# An antibody Fv against a HotDog ACOT-type protein

The starting design is an antibody Fv modelled across the strands and neighbouring loops of a HotDog ACOT-type domain-containing protein from Silvanigrellales. All structures and binding effects here are computed, not measured.

Target: MNNNVYQRVTSHLVLSAHLNAASNLFGGLLVQWADECAGIFVMEVLKTHHVVTKKISEVLFNEPAKLGDVLEFLCRVKAVGMTSITVECVTRAKQIDREDRLRTILNCDFVFVKIDKFGRPAHHQFVLEES

Starting design: VH: EVQLQESGPSLVKPSQTLSLTCSVTGDSVSENNWSWIRKFPGNKLEYMGYISSQGRTNYHPSLKSRISITRDTSKNQYYLQLNSVTTEDTATYYCASIHNYVWGAGTTVTVSS VL: DIVLTQSPATLSVTPGDSVSLSCRASQSIDVFVHWYQQKSHESPRLLIKYANIRESGIPSRFSGSGSGTDFTLSINSVETEDFGMYFCQQGYTRPFTFGGGTKLEIK

Predicted starting complex, target first:
């Protein structure tokens, strides 16, 4: 895993069913997508499905996503504890035909904890390579 | 709320070693990446390096031969050691968590005989 | 290393003016640019992260835009408290680097 490179983990197309009354992507759904994305990333990094979200950073909804936006969710490892891993998640919107028109929609940090079969924190063996 | 405070000498003689301490509150030194940044008299900022949550270090290539960043998790502190200083190392030194966008107040170090 | 070039080096304005500060990267850094303000004898304060996300507590007169290599910090209706140094920083690839700064000063 190269910590100097953001990984594009998932994408979502914003459809009419995803909009709130102001015709913007519903904020709760955006956070749900980001959490799922960060979870996928952590499962690949730790080579396990036995992880839980412990903490999600403060979220501010300053830049709305609109109908037809393609949202890309990018992750990078931010910090590594003994049982935990912190992931930086950045969501950017693009127009399919205008890649030079990127907008950051969300940034959020997720702290995941590896758990054992009894739901207790367990040590992981991941070591972040610093190149 | 994360807070950082630099401490150390304000005057160091050329060829000596500059040693600074950063005291961290509101977060554990073992749970984050911790940086040293300096600001030269011309307002130029230089990212000197960091120590990771796993205790690994990464240094700016121009400083690699004379810089050391260490930590003491029991005191919740991390440290800068810069060997063989010259007058060109005169700067304001900041400890920082760049990923959390938090900076200490800074400490000005003058290198002069 | 990714070089960030800020322009202009100094920008003299009257309170109430609207201004734009430029940051250009030597290679694409996607949206991974952050803007700091530093007033005399203070530590840098984060204004904008990831090109266009305003940090909590930052007045709405500050905004950011751009992607790829060209980024802009905009201040609508400059207030007297806004004078000081402004730096961009890339968080895309290590080592992280800073621009040379723009000084915003009273005309």
């Amino acid at each position: 895993m190269n910590n100097n490179v953001y990984q594009r983990v998932t994408s979502h197309l914003v459809l009419s069913a995803h909009l709130n009354a102001a015709s913007n992507l519903f904020g709760g759904l955006l956070v749900q997508w980001a959490d799922e994305c960060a979870g996928i990333f952590v499962m690949e990094v730790l080579k396990t499905h036995h992880v839980v979200t412990k903490k999600i950073s403060e979220v501010l909804f300053n830049e709305p996503a609109k109908l037809g936006d393609v949202l890309e969710f990018l992750c990078r490892v931010k910090a590594v504890g003994m049982t935990s891993i912190t992931v930086e998640c950045v969501t950017r919107a693009k127009q399919i035909d205008r890649e030079d028109r990127l907008r950051t929609i969300l940034n959020c940090d997720f702290v995941f904890v590896k758990i054992d079969k009894f739901g207790r924190p367990a040590h992981h063996q991941f070591v972040l390579e610093e190149s | 709320e994360v807070q950082l405070q630099e401490s150390g000498p304000s005057l160091v003689k050329p060829s000596q070693t500059l040693s600074l301490t950063c005291s961290v509150t509101g977060d554990s030194v073992s749970e984050n990446n911790w940086s040293w940044i300096r600001k030269f008299p011309g307002n130029k900022l230089e990212y000197m390096g960091y120590i990771s949550s796993q205790g690994r270090t990464n240094y700016h290539p121009s400083l690699k031969s004379r810089i050391s960043i260490t930590r003491d998790t029991s005191k919740n502190q991390y440290y800068l050691q810069l060997n063989s200083v010259t007058t060109e190392d005169t700067a304001t030194y900041y400890c920082a968590s760049i990923h959390n966008y938090v900076w200490g107040a800074g400490t000005t170090v003058t290198v002069s005989s | 290393d990714i070089v960030l070039t800020q322009s202009p080096a100094t920008l003299s304005v009257t309170p109430g003016d609207s201004v734009s500060l430029s940051c250009r990267a030597s290679q694409s850094i996607d949206v991974f640019v952050h803007w700091y303000q530093q007033k005399s004898h203070e530590s840098p304060r984060l204004l904008i992260k990831y090109a266009n996300i305003r940090e909590s507590g930052i007045p709405s007169r500050f905004s950011g835009s751009g992607s790829g290599t060209d980024f802009t910090l905009s201040i609508n209706s400059v207030e007297t408290e806004d004078f000081g140094m402004y730096f961009c920083q890339q968080g895309y690839t290590r080592p992280f680097t800073f621009g040379g700064g723009t000084k915003l000063e009273i005309k």

HC and LC mark the binder's heavy and light chains, and residues with neither label belong to the target. Numbering is sequential along each chain.

HC Y50 hydrogen-bonds to E130, while HC N33, HC S53 and HC Q54 bond to the target's backbone. LC F32 and LC Y50 meet at V90, and the tyrosine also hydrogen-bonds to E88. LC D30 forms a salt bridge with R92.

## 1. HC positions 33, 52 and 53

For HC N to Q at position 33, S to N at 52 and S to F at 53, the predicted binding verdict is neutral. The phenylalanine spreads over V77 to V80, F126 and L128, and HC N52 hydrogen-bonds to E130, but the old side chains' bonds to the K78 and V80 backbone disappear. Gains and losses may cancel, and the starting design remains the working design.

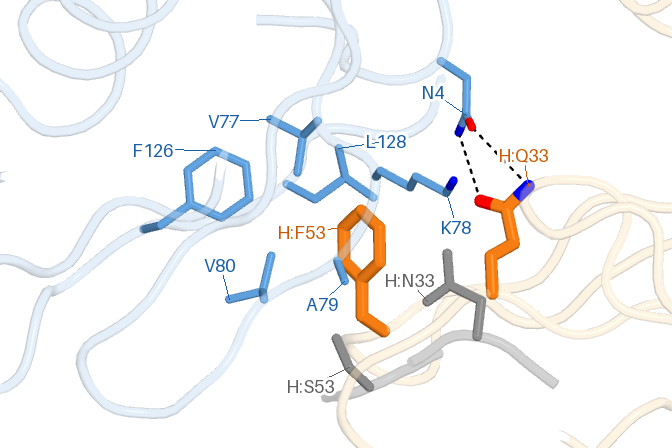
HC S53F and N33Q near target V77 to V80, F126 and L128, with old side chains gray, new ones orange and target residues blue. Each close-up shows one of several predicted models, with close polar atoms joined by dashes; the text counts only contacts that most of the models share.

## 2. HC positions 50 and 58, LC position 50

All told, the mutant with HC Y to M at position 50, HC N to D at 58 and LC Y to W at 50 is predicted to bind far more weakly. No reliable pose emerges. Losing the tyrosine hydroxyls near E130 and E88 is one possible cause.

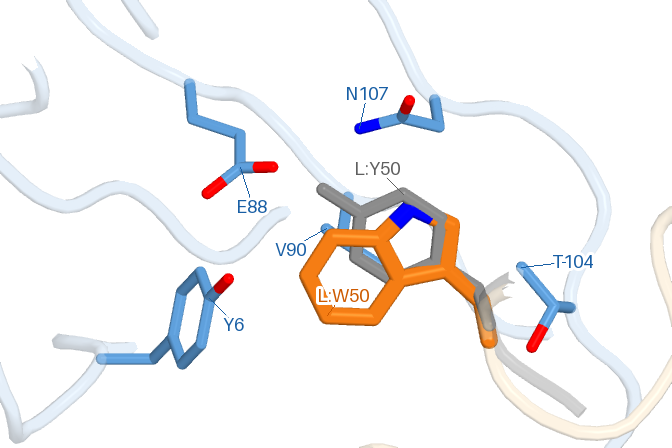
LC Y50W near target E88, V90, T104 and N107.

## 3. HC position 100, LC positions 92 and 94

HC N to D at position 100, LC Y to N at 92 and LC R to H at 94 are evaluated together, and the computed call is neutral. The aspartate forms a salt bridge with K78, while the LC positions release Y6 and R76 and only graze N4. These effects may offset each other, and nothing is kept.

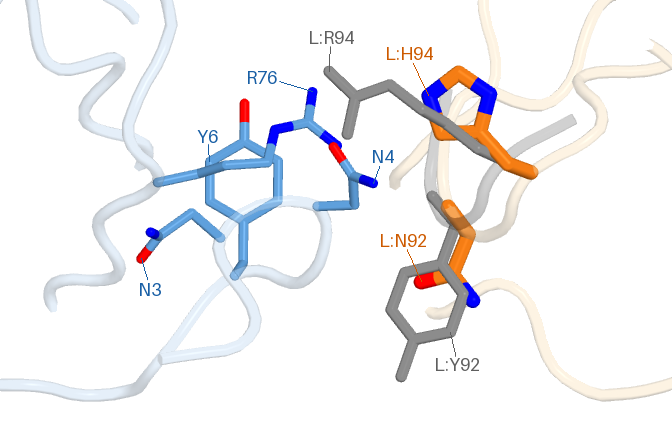
LC R94H and Y92N near target N4, Y6 and R76.

## 4. HC position 101, LC position 51

Looking at HC Y to R at position 101 and LC A to M at 51, the predicted verdict is favorable. Methionine reaches the hydrophobic L102, which alanine does not, whereas HC position 101 makes no lasting contact before or after. Elsewhere, LC V31 meets R92 and LC R94 pairs with E130. The added packing plausibly helps, though neither mutation is tested alone. Both enter the working design.

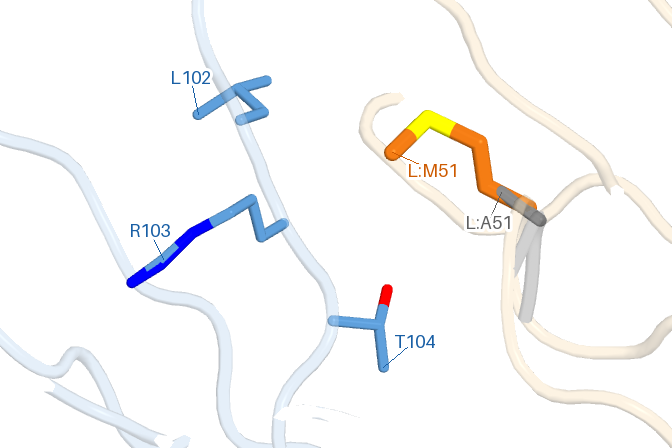
LC A51M near target L102, R103 and T104.

## 5. LC positions 32 and 96

The mutant with LC F to E at position 32 and F to W at 96 is expected to bind far more weakly. Its placement is uncertain. LC F32 normally lies against Y6, L74 and V90, a nonpolar patch likely to resist a carboxylate, while LC F96 only brushes R76.

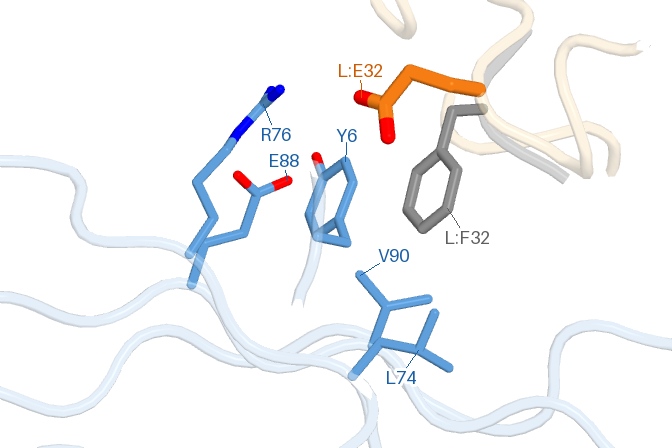
LC F32E, overlaid on the earlier pose, near target Y6, L74 and V90.

## 6. LC positions 31 and 32

When LC V to L at position 31 and F to G at 32 are evaluated, the computed call is strongly unfavorable. No dependable pose results. Glycine removes the ring covering Y6, L74 and V90, and leucine may fit differently from valine against R92 and L102.

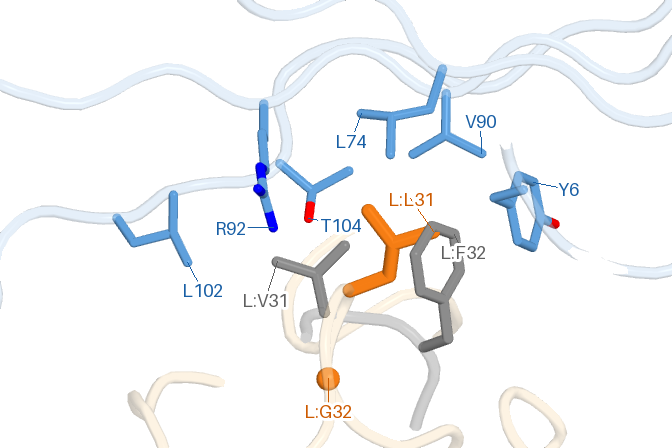
LC V31L and F32G near target Y6, L74, V90, R92 and L102.

## 7. HC position 50, LC positions 30 and 54

For HC Y to S at position 50, LC D to S at 30 and LC R to A at 54, the predicted verdict is strongly unfavorable. The mutant cannot be placed reliably. Removing the tyrosine at E130 and the charge opposite R92 probably matters more than LC R54's faint contact with N62.

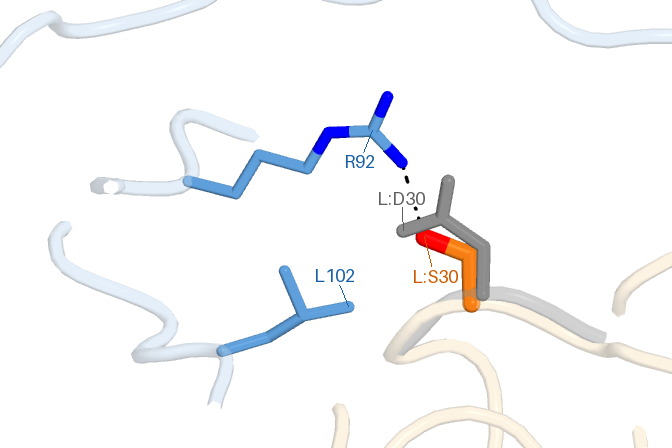
LC D30S near target R92 and L102.

## 8. HC positions 50 and 52, LC position 30

All told, HC Y to E at position 50, HC S to K at 52 and LC D to F at 30 make predicted binding far weaker. The new contacts are unknown. In the old arrangement, glutamate would face the like-charged E130, and phenylalanine could not maintain the salt bridge to R92.

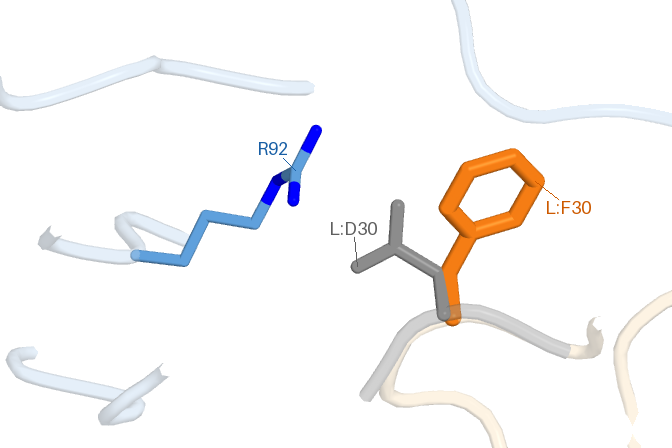
LC D30F, overlaid on the earlier pose, near target R92.

## 9. LC positions 30, 52 and 92

LC D to Y at position 30, N to L at 52 and Y to D at 92 draw a strongly unfavorable computed call. The pose is unresolved, so the cause is uncertain. R92 loses its acidic partner, and leucine's side chain cannot reproduce asparagine's hydrogen bonds to T104.

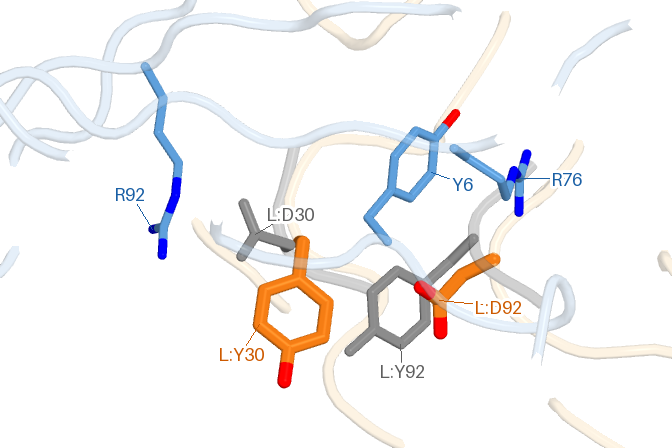
LC Y92D and D30Y, overlaid on the earlier pose, near target Y6, R76 and R92.

## 10. LC positions 30, 50 and 96

Looking at LC D to E at position 30, Y to S at 50 and F to D at 96, the predicted verdict is strongly unfavorable. Glutamate keeps the R92 salt bridge and also pairs with R8. Serine holds T104 and N107 but gives up E88 and V90, and LC D96 loses the light touch on R76. Either missing ring could be responsible.

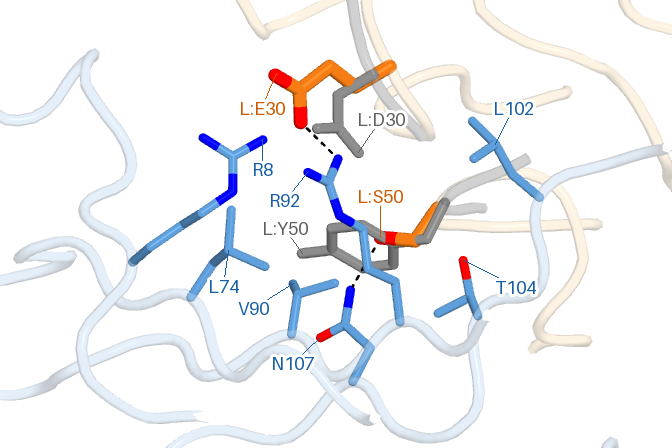
LC Y50S and D30E near target R8, V90, R92, T104 and N107.

## 11. HC position 52, LC position 91

The mutant with HC S to H at position 52 and LC G to S at 91 is modelled as binding far more weakly. LC S91 preserves the backbone bond to R76. Histidine reaches L128, but HC Y50 loses its hold on E130, suggesting that the bulkier neighbour disrupts this pairing.

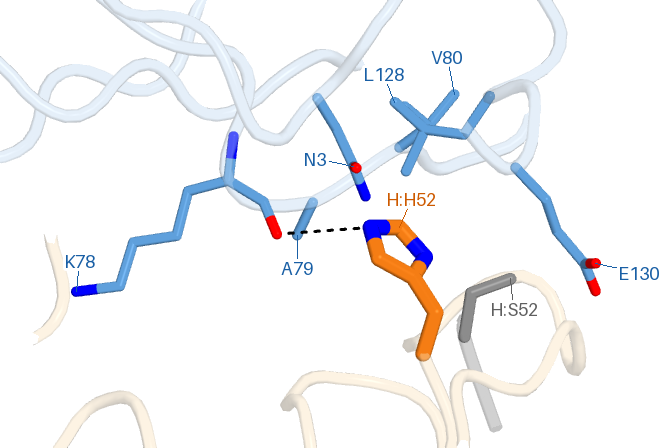
HC S52H near target L128 and E130.

## 12. HC position 101, LC position 50

HC R to P at position 101 and LC Y to L at 50 are evaluated together, and the computed call is strongly unfavorable. Leucine still rests against V90, T104 and N107 but cannot hydrogen-bond to E88. Packing alone seems insufficient, although proline, which makes no lasting target contact, could also distort its loop.

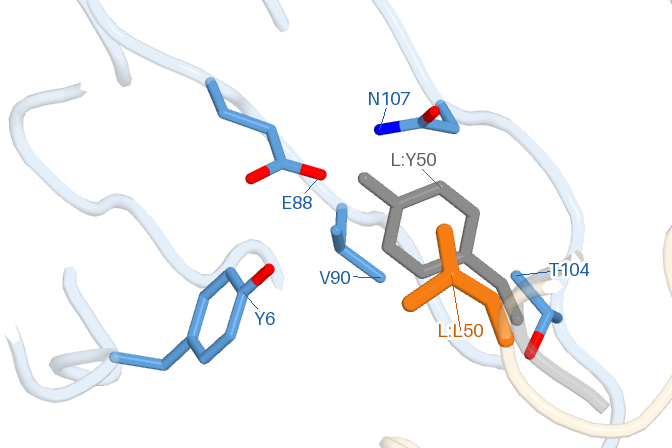
LC Y50L near target E88, V90, T104 and N107.

## 13. HC position 56, LC position 56

For HC R to A at position 56 and LC S to V at 56, the predicted verdict is strongly unfavorable. Valine, like serine, only skims L60. Alanine loses arginine's contact with V127, and HC Q54 loses its bond to the L128 backbone, so the long side chain may help secure this target loop.

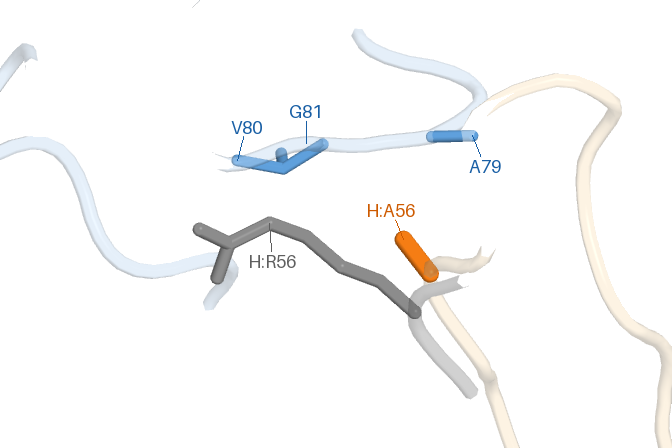
HC R56A, with the old binder overlaid on the new pose, near target A79, V80 and G81.

## 14. HC position 99, LC positions 50 and 52

All told, the mutant with HC H to E at position 99, LC Y to S at 50 and LC N to W at 52 is predicted to bind far more weakly. No trustworthy pose is found. The partners of K78, E88 and T104 change at once, so their effects cannot be separated.

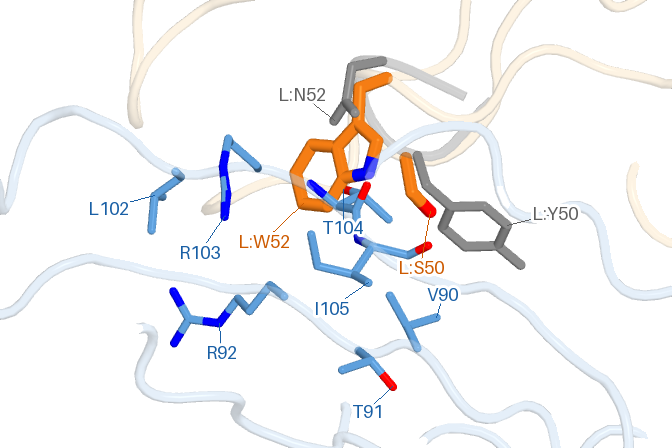
LC Y50S and N52W, overlaid on the earlier pose, near target V90, L102 and T104.

## 15. HC position 58, LC positions 49 and 53

HC N to Q at position 58, LC K to T at 49 and LC I to H at 53 receive a strongly unfavorable computed call. The original residues respectively bond to the E130 backbone, brush N107 and lean on T104. With the mutant's placement uncertain, these modest contacts do not clearly explain so large a drop.

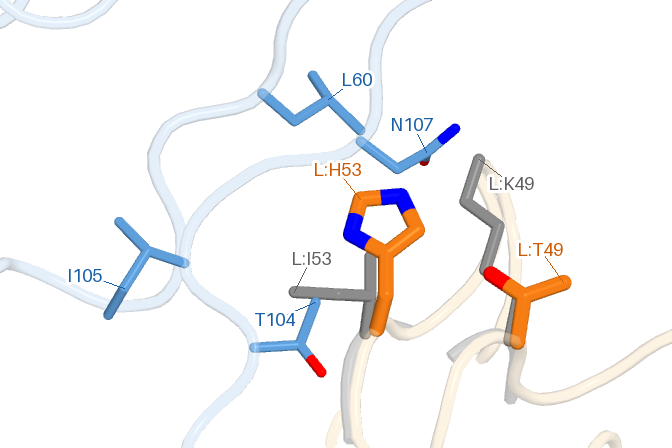
LC I53H and K49T, overlaid on the earlier pose, near target T104 and N107.

## 16. HC position 100, LC positions 52 and 95

Looking at HC N to D at position 100, LC N to D at 52 and LC P to L at 95, the predicted verdict is favorable. HC D100 gains a salt bridge to K78, and LC D52 retains the hydrogen bonds to T104. LC L95 makes no lasting contact, but its neighbours settle against N4 and V5 as LC R94 leaves E130.

The K78 bridge may help, although it also appears in neutral mutant 3, alongside LC losses, and is never isolated. All three mutations join the working design.

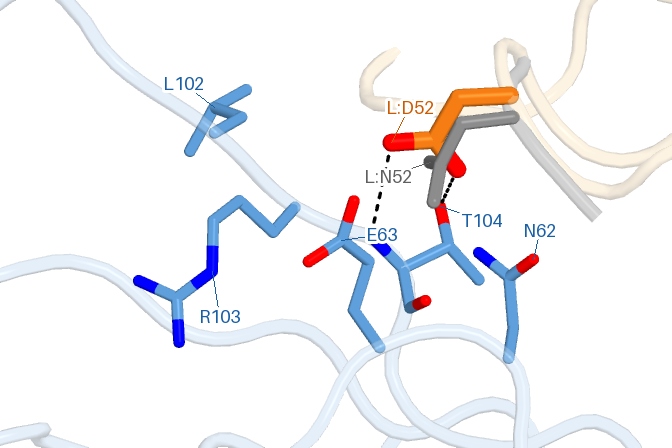
LC N52D near target L102, R103 and T104.

## 17. HC positions 54, 58 and 100

The mutant with HC Q to Y at position 54, N to A at 58 and D to E at 100 is expected to bind more weakly. Tyrosine lies along V127 and L128 but forfeits glutamine's contacts with V80 and F126. Alanine releases E130 and S131. Glutamate fails to keep the K78 bridge, suggesting that geometry matters as well as charge. The working design is unchanged.

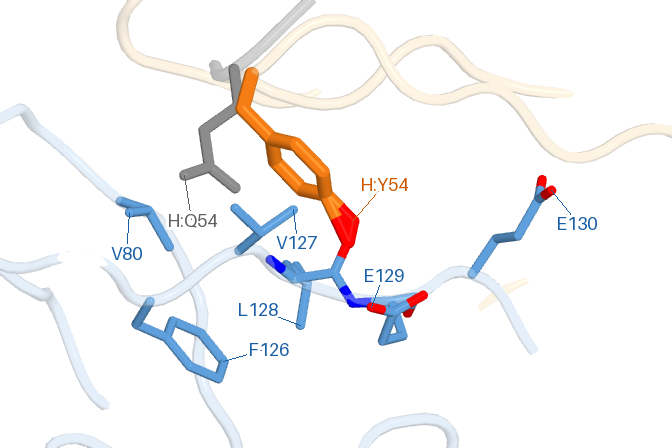
HC Q54Y near target V80, F126, V127 and L128.

## The resulting design

Mutant 16 is the best design overall, with predicted binding far better than at the start. It carries HC N to D at position 100 and Y to R at 101, plus LC A to M at 51, N to D at 52 and P to L at 95.

Final design: VH: EVQLQESGPSLVKPSQTLSLTCSVTGDSVSENNWSWIRKFPGNKLEYMGYISSQGRTNYHPSLKSRISITRDTSKNQYYLQLNSVTTEDTATYYCASIHDRVWGAGTTVTVSS VL: DIVLTQSPATLSVTPGDSVSLSCRASQSIDVFVHWYQQKSHESPRLLIKYMDIRESGIPSRFSGSGSGTDFTLSINSVETEDFGMYFCQQGYTRLFTFGGGTKLEIK

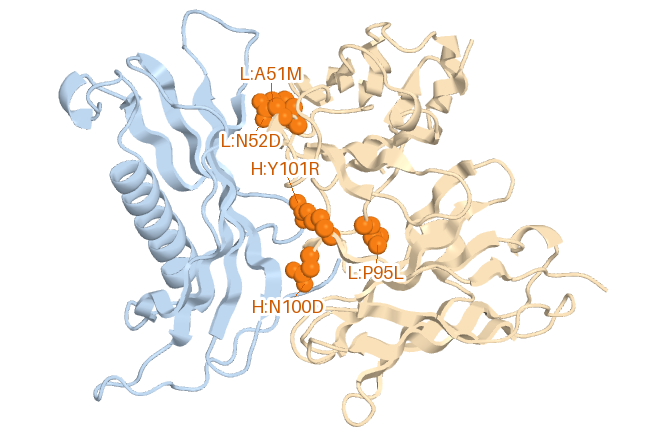
The final complex, with the target pale blue, the binder pale orange and side chains that differ from the start as orange spheres.

## What the target wants

Because every mutant combines mutations, the preferences at single positions are inferences.

On the LC, the predictions favor aromatic rings around V90: phenylalanine at position 32 for the nonpolar patch, and tyrosine at 50 to reach E88 as well. They also favor an acid at 30 opposite R92, methionine at 51 against L102, and a small hydrogen-bonding residue, aspartate or asparagine, at 52 beside T104.

On the HC, they favor aspartate at position 100 for K78. Tyrosine at 50, glutamine at 54, arginine at 56 and asparagine at 58 together hold the target's tail from F126 to S131.

The predictions argue against shrinking or charging the interface aromatics, removing the acid opposite R92, and placing a bulky residue at HC position 52. Added packing fares best when the existing hydrogen bonds and salt bridges largely survive.